# A nanobody against an ABM domain-containing protein

The starting design was a 123-residue nanobody that sat across a patch of β-strands and neighboring helix on its target, a bacterial ABM domain-containing protein. All structures and binding outcomes described here were computed predictions, not laboratory measurements.

Target sequence: MAEITEIFVLKMKDPARADAIRERAREDFTQLEGVTSWKTYVTTNPDRPTLFAEIYTFPNHETAKKVTPQFGERELTKAFVDEIEEFVVGQYFTEYVSTERR

Starting nanobody: QVQLQESGGGLVQPGGSLRLSCAASGFTGDFYRMSWVRQAPGEGREWVSDITWNPGATFYADSVKGRFTIARDNVKNTLYLLMDSLKSDDTAVYYCARGDISTINKLSGYDHWGQGTQVTVSS

Backbone model:
């Protein structure tokens, strides 16, 4: 079973408000069994100041599917969800292993 | 196969309330939205509300904000629409639908539809 990366690319309603909520929500969510990490990136494009990438990692697909429904149910992570204006991407990913070196 | 079945429609007086349900089965994906879409007689379809299945974000058309509430029960795989303060303009067939998470608040991107339930608001 391979590590799973969950990637959301999101447009936030209010980045400053979302940031305040996110920091508390991150502490809560990453302490759950099966949540490896949660990292946040903002675009460097000055014309898109509300565009963020939220990247979560889990030890495998089964764990990711078991844990991620709690994101919308826990008080702090639900509050973060309410700051999302738009979803651009939402998907699970795993490491791509090239076949070119065979 | 994903299957969607609406229920809960009916006749109600202006100012009344209804709760619509959409029983969902056969779900295999993780990143989708569930939507309510309505169609009044002689009109085109109108998006009403979305909820993302993961992470549970909710969105509403301006015409229903403050009056309608979308909800889900992940254990029962059921989508709800609580409709309060109903007006005659809310008369329509209401469909639940499943679509891609990136098509929030749009009429495009739906891959599954229910058969609809009639809501009639009349005195």

Residues are numbered sequentially along each chain, not by an antibody scheme. In the binder's CDR1, Phe31 lay against target Glu6, Phe8, Gly90, Gln91 and Tyr92, while Asp30 touched target Tyr92 and formed a salt bridge with Lys65. In CDR2, Asn54 hydrogen-bonded to target Glu6, and Pro55 rested on target Phe8, Val81 and Phe87. The binder's Thr52, Ala57, Phe59 and Ile101 also gathered around Phe87, with Phe59 reaching target Glu85.

Round 1. Taken on its own, F31Y appeared to disfavor binding in the prediction. The binder's phenylalanine had nestled between target Phe8, Tyr92 and their neighbors, whereas the tyrosine variant could not be placed reliably. Tyrosine adds only a hydroxyl, which suggested that the site accommodated extra length or polarity poorly.

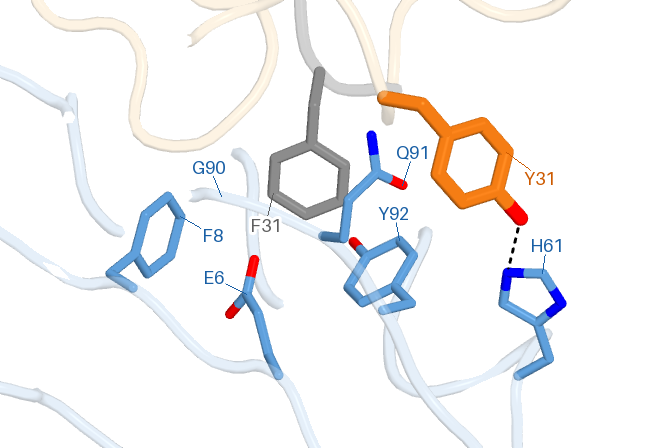
F31Y, with the old side chain in gray, the new one in orange, and target Glu6, Phe8, His61, Gly90, Gln91 and Tyr92 in blue. Each close-up shows one of several predicted models, with close polar atoms joined by dashes; some don't hold up in repeat predictions, and the text doesn't count them.

Round 2. The CDR2 mutation G56A amounted to a predicted downgrade to binding. The glycine had only grazed target Val81, and with alanine the complex had no dependable arrangement. So faint a contact did not explain the loss, and the starting design remained the current lead.

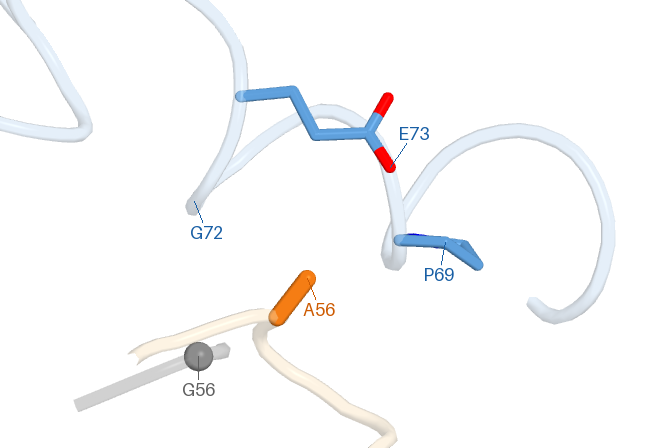
G56A, shown with target Pro69, Gly72 and Glu73.

Round 3. With T52I, predicted binding came out stronger than for the current lead. Both residues at this CDR2 position leaned on target Phe87, and the binder's Ile104 now joined them. Isoleucine keeps threonine's branched shape but replaces its hydroxyl with hydrocarbon, probably a better partner for an aromatic ring. T52I was carried forward.

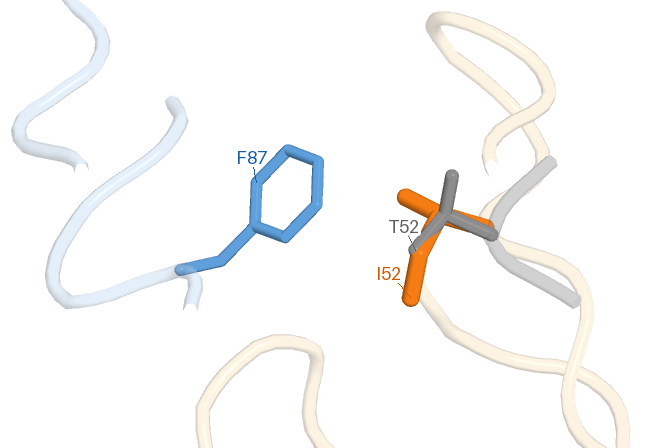
T52I beside target Phe87.

Round 4. With F31Y installed, this time alongside Ile52, the nanobody was predicted to be a far inferior binder. The ring's contacts with target Glu6, Phe8 and Gly90 through Tyr92 again gave way to an uncertain placement. The improvement at Phe87 evidently could not offset the added hydroxyl.

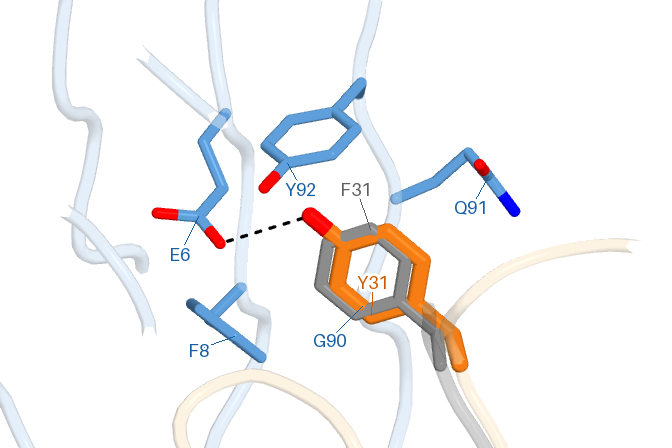
F31Y among target Glu6, Phe8, Gly90, Gln91 and Tyr92.

Round 5. According to the prediction, F31S and S102W made the binder worse at holding the target. Of the phenylalanine's target partners, Ser31 kept only Gln91. In CDR3, Trp102 merely brushed target Val88 and Val89, much as serine had brushed Phe87 and Val88. Binder Ile104 left target Phe87, although Phe59 gained target Glu86. Losing the ring at position 31 was a plausible cause, but neither mutation was tested alone.

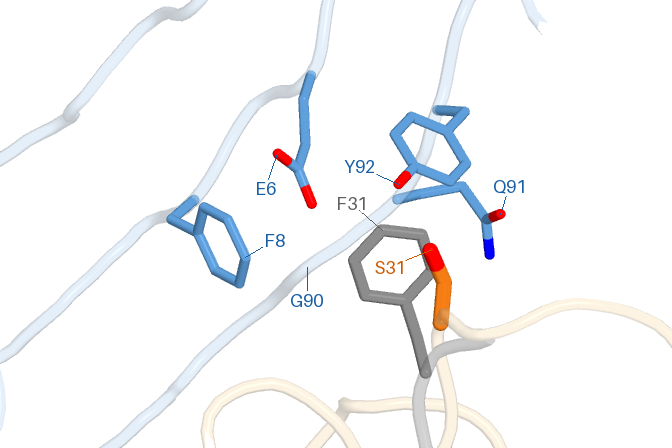
F31S among target Glu6, Phe8, Gly90, Gln91 and Tyr92.

Round 6. Taken together, P55L, F59Y, S102R and I104L appeared neutral for predicted binding. Leu55 exchanged target Val81 for Phe71 and made a main-chain hydrogen bond with Gly72. Arg102 settled on target Val88, Leu104 stayed on target Phe87, and the binder's framework Arg72 paired with target Glu73. However, Tyr59 lost the packing against target Glu85 and Phe87, and binder Ala57 also left Phe87. Gains and losses may have canceled, and the set was not kept.

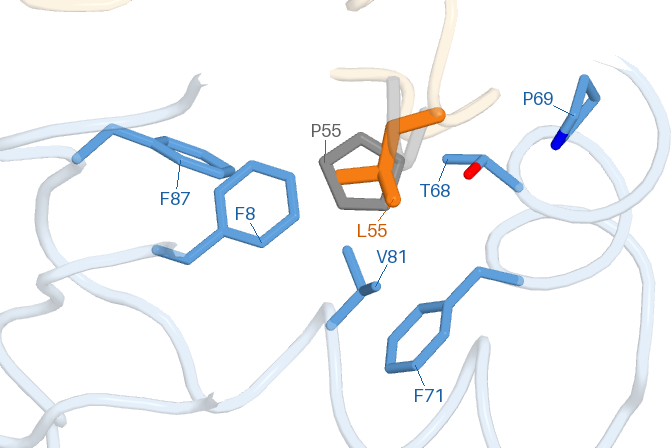
P55L with target Phe8, Thr68, Pro69, Phe71, Val81 and Phe87.

Round 7. The CDR1 pair D30E and F31W amounted to a severe downgrade in computed binding. Asp30 had paired with target Lys65 and Phe31 had lain against the strands, but the variant yielded no trustworthy complex. Both mutations enlarged a side chain while preserving its acidic or aromatic character, hinting at a problem of fit in one or both.

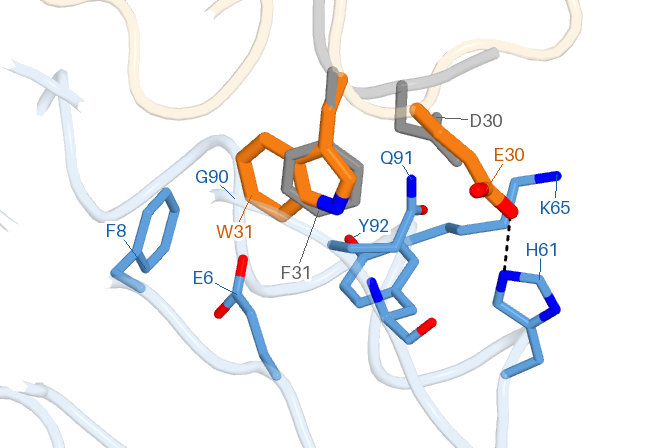
F31W and D30E with target Glu6, Phe8, His61, Lys65 and Gly90 through Tyr92.

Round 8. With D30N, P55L, S102Y and N105R, modelled binding came out stronger than for the current lead. Asn30 traded the salt bridge to target Lys65 for a hydrogen bond to Gln91, and Leu55 again reached target Phe71 and Gly72. Tyr102 spread over target Phe87, Val88 and Val89, a nonpolar stretch that serine had hardly reached. Arg105, replacing an asparagine with no lasting contact, hydrogen-bonded to the backbone of target Ile84 and Glu85, despite the like charge of target Lys13 nearby. All four mutations were carried forward, their separate contributions unresolved.

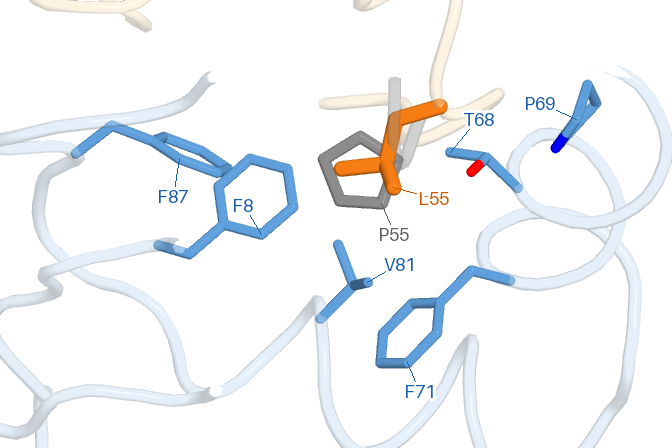
P55L with target Phe8, Thr68, Pro69, Phe71, Val81 and Phe87.

Round 9. With F31T and R105Y installed, the design was expected to be a far inferior binder. Its position on the target became uncertain. Threonine was probably too small to cover the surface beneath binder Phe31, and tyrosine lacked the multiple hydrogen-bond donors that arginine had offered the backbone of target Ile84 and Glu85. Either change could have been responsible.

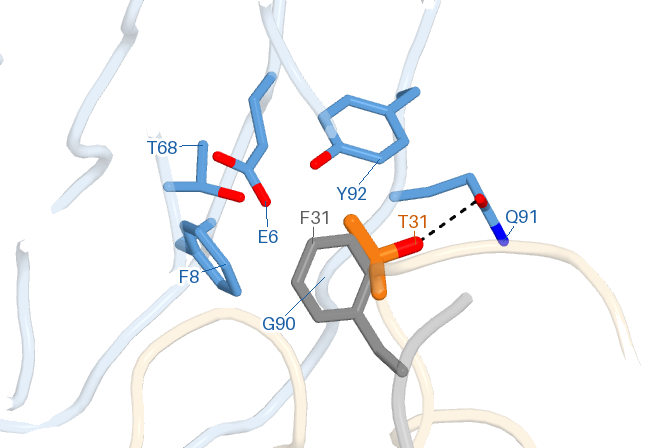
F31T among target Glu6, Phe8, Thr68 and Gly90 through Tyr92.

Round 10. According to the prediction, F31Y, I52T, I101S and I104G made the binder much worse at holding the target. All three isoleucines had pressed against target Phe87, and the variant found no reliable binding arrangement. Stripping hydrocarbon from around that ring probably hurt, although F31Y had caused a large loss unaided.

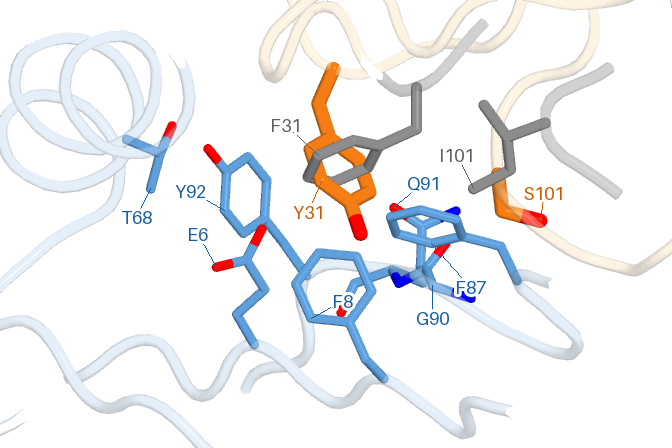
F31Y and I101S with target Glu6, Phe8, Thr68, Phe87 and Gly90 through Tyr92.

Round 11. Taken on its own, L55P appeared binding-neutral in the prediction. Proline retained leucine's contacts with target Phe8, Phe71 and Phe87, kept the main-chain bond to Gly72, and added Val81. Binder Asn30 and Asn54 gained hydrogen bonds to target Tyr92 and Glu6, respectively, while other contacts with target Thr68 and Val81 lapsed. Either nonpolar residue seemed to serve, implying that the gain in round 8 had not required leucine. The current lead kept Leu55.

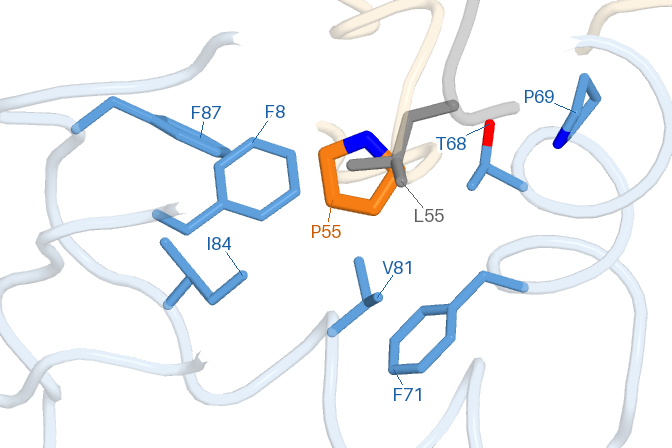
L55P with target Phe8, Thr68, Pro69, Phe71, Val81, Ile84 and Phe87.

Round 12. The combination of N30L, L55I, G56H and A57S amounted to a neutral change in predicted binding. Leu30 gave up the hydrogen bond to target Gln91 and lay against Lys65 and Tyr92. Ile55 exchanged target Phe87 for Thr68, and Ser57 stayed on target Val81. Where glycine had skimmed the helix, His56 met target Pro69, Gly72 and Glu73, hydrogen-bonding to the last. Position 56 could thus hold a side chain in this setting, but the set brought no net benefit and was dropped.

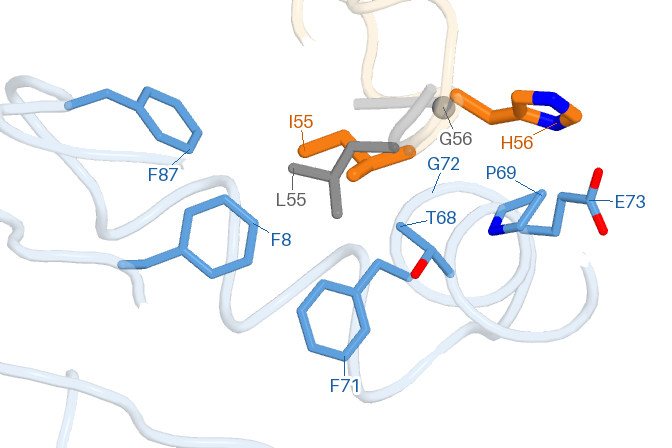
L55I and G56H with target Phe8, Thr68, Pro69, Phe71, Gly72, Glu73 and Phe87.

Round 13. With F31Y, L55P, I101M and Y102N, computed binding came out far weaker than for the current lead. Tyr31 hydrogen-bonded to target Glu6 but lost Thr68, Gly90 and Gln91. Pro55 held only target Val81 and Phe87, and Asn102 scarcely reached the strand that tyrosine had covered. Met101 extended from target Phe87 to Phe8 and Gly90 without rescuing the design. Since L55P alone had been neutral, suspicion fell mainly on the two altered aromatic positions.

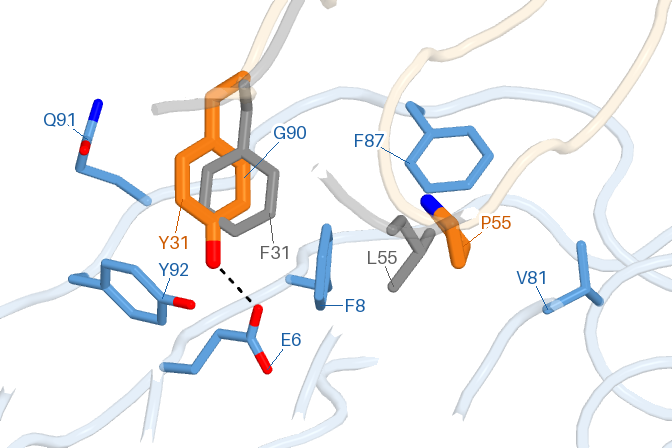
F31Y and L55P with target Glu6, Phe8, Val81, Phe87 and Gly90 through Tyr92.

Round 14. With F31Y, L55G, I101L and Y102Q installed, the nanobody was modelled as a far inferior binder. It shifted on the target, leaving Tyr31 against target Gln91 alone. Gly55 lost leucine's hold on target Phe8, Phe71 and Phe87, and Gln102 made only glancing contacts, although Leu101 remained on Phe87. Several nonpolar supports seemed to have weakened at once.

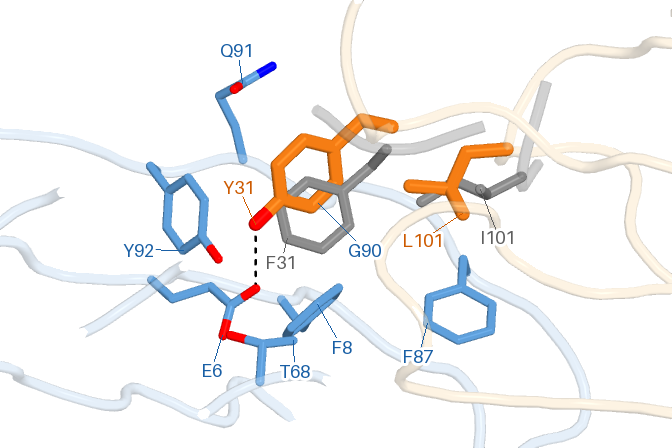
F31Y and I101L with target Glu6, Phe8, Thr68, Phe87 and Gly90 through Tyr92.

Round 15. According to the prediction, G29D and L55P made the binder better at holding the target. The contacts changed as in round 11: Pro55 added target Val81, and binder Asn30 and Asn54 bonded to target Tyr92 and Glu6. Because L55P alone had been neutral in the same design, the comparison pointed to G29D, at least in proline's company. Yet neither glycine nor aspartate at this CDR1 position touched the target consistently, so the contacts left the gain unexplained. Both mutations were carried forward.

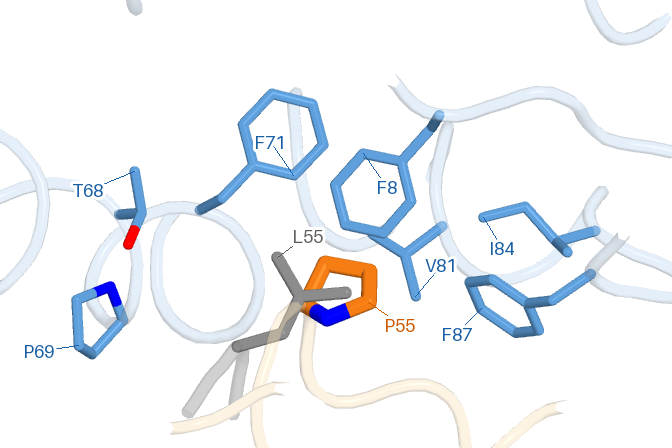
L55P with target Phe8, Thr68, Pro69, Phe71, Val81, Ile84 and Phe87.

Round 16. Taken together, A57T and Y102N appeared to disfavor predicted binding sharply. Thr57 kept alanine's contact with target Phe87 and added packing and a hydrogen bond at Val81. Asn102, by contrast, surrendered tyrosine's coverage of target Phe87, Val88 and Val89 and its hydrogen bond to the Gly90 backbone. Binder Asn30 also lost its bond to target Tyr92. Removing the tyrosine was the likelier cause, though it was not isolated.

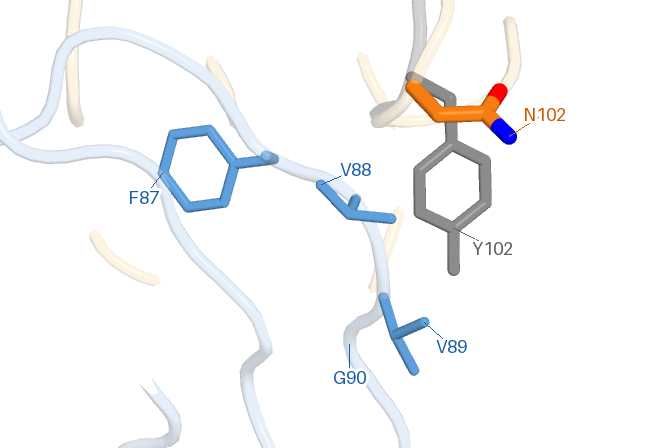
Y102N beside target Phe87, Val88, Val89 and Gly90.

Round 17. I52E amounted to a large predicted downgrade to binding. Isoleucine had rested on target Phe87, whereas the glutamate variant could not be positioned with any certainty. A carboxylate there would probably have had to shed water without gaining a polar partner, consistent with the earlier preference for isoleucine over threonine.

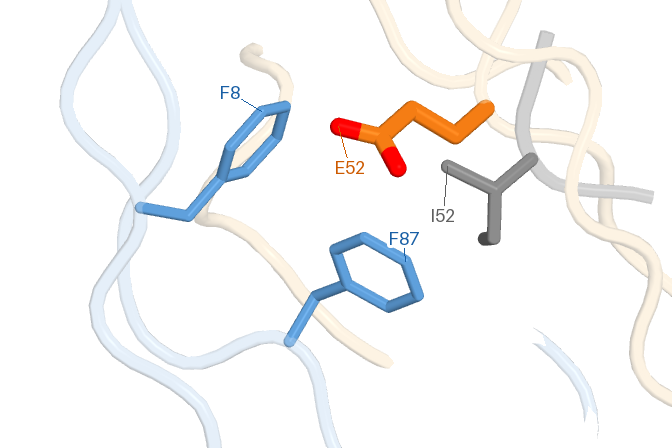
I52E beside target Phe8 and Phe87.

The best design overall came from round 15. It carried G29D, D30N, T52I, S102Y and N105R, with position 55 returned to its starting proline. Its predicted binding ranked far above that of the start, and its interface was modelled with confidence. There, Arg105 formed both a salt bridge and a backbone hydrogen bond with target Glu85, while framework Arg72 and Asn74 hydrogen-bonded to the target's Pro69 backbone and Glu73, respectively.

Final nanobody: QVQLQESGGGLVQPGGSLRLSCAASGFTDNFYRMSWVRQAPGEGREWVSDIIWNPGATFYADSVKGRFTIARDNVKNTLYLLMDSLKSDDTAVYYCARGDIYTIRKLSGYDHWGQGTQVTVSS

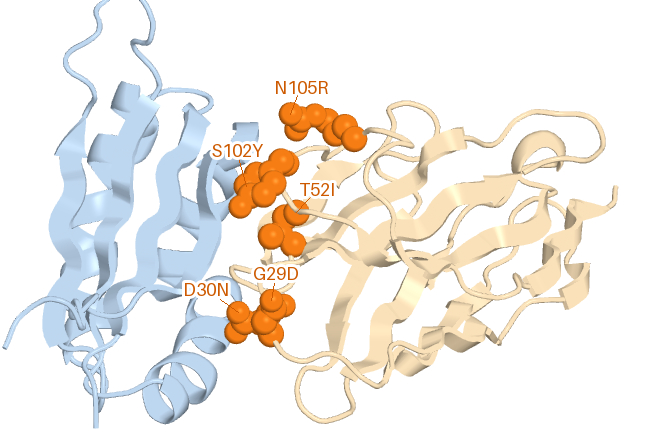
The whole final complex, with the target in pale blue, the binder in pale orange, and side chains that differ from the start as orange spheres.

Against this target, the predictions favored closely fitted nonpolar contacts at two neighboring sites. The first, around target Phe8 and Gly90 through Tyr92, called for phenylalanine at binder position 31. The second centered on target Phe87 and was best served by isoleucine at binder position 52, with Ile101 alongside and Tyr102 extending over target Val88 and Val89. Proline or leucine at position 55 linked the two sites. Around this core, binder Asn30, Asn54 and Arg105 supplied polar contacts whose individual worth was not established, and Asp29 appeared helpful without a steady partner.

The predictions most clearly disfavored tyrosine at binder position 31, glutamate at 52 and, in the starting design, alanine at 56, each tested alone. Serine, threonine or tryptophan at 31, asparagine or glutamine at 102, and small replacements for the side chains around target Phe87 also accompanied losses, though only in combination with other mutations. New hydrogen bonds did not rescue variants that had given up aromatic packing, so the predictions favored preserving that packing first and adding polar contacts around it.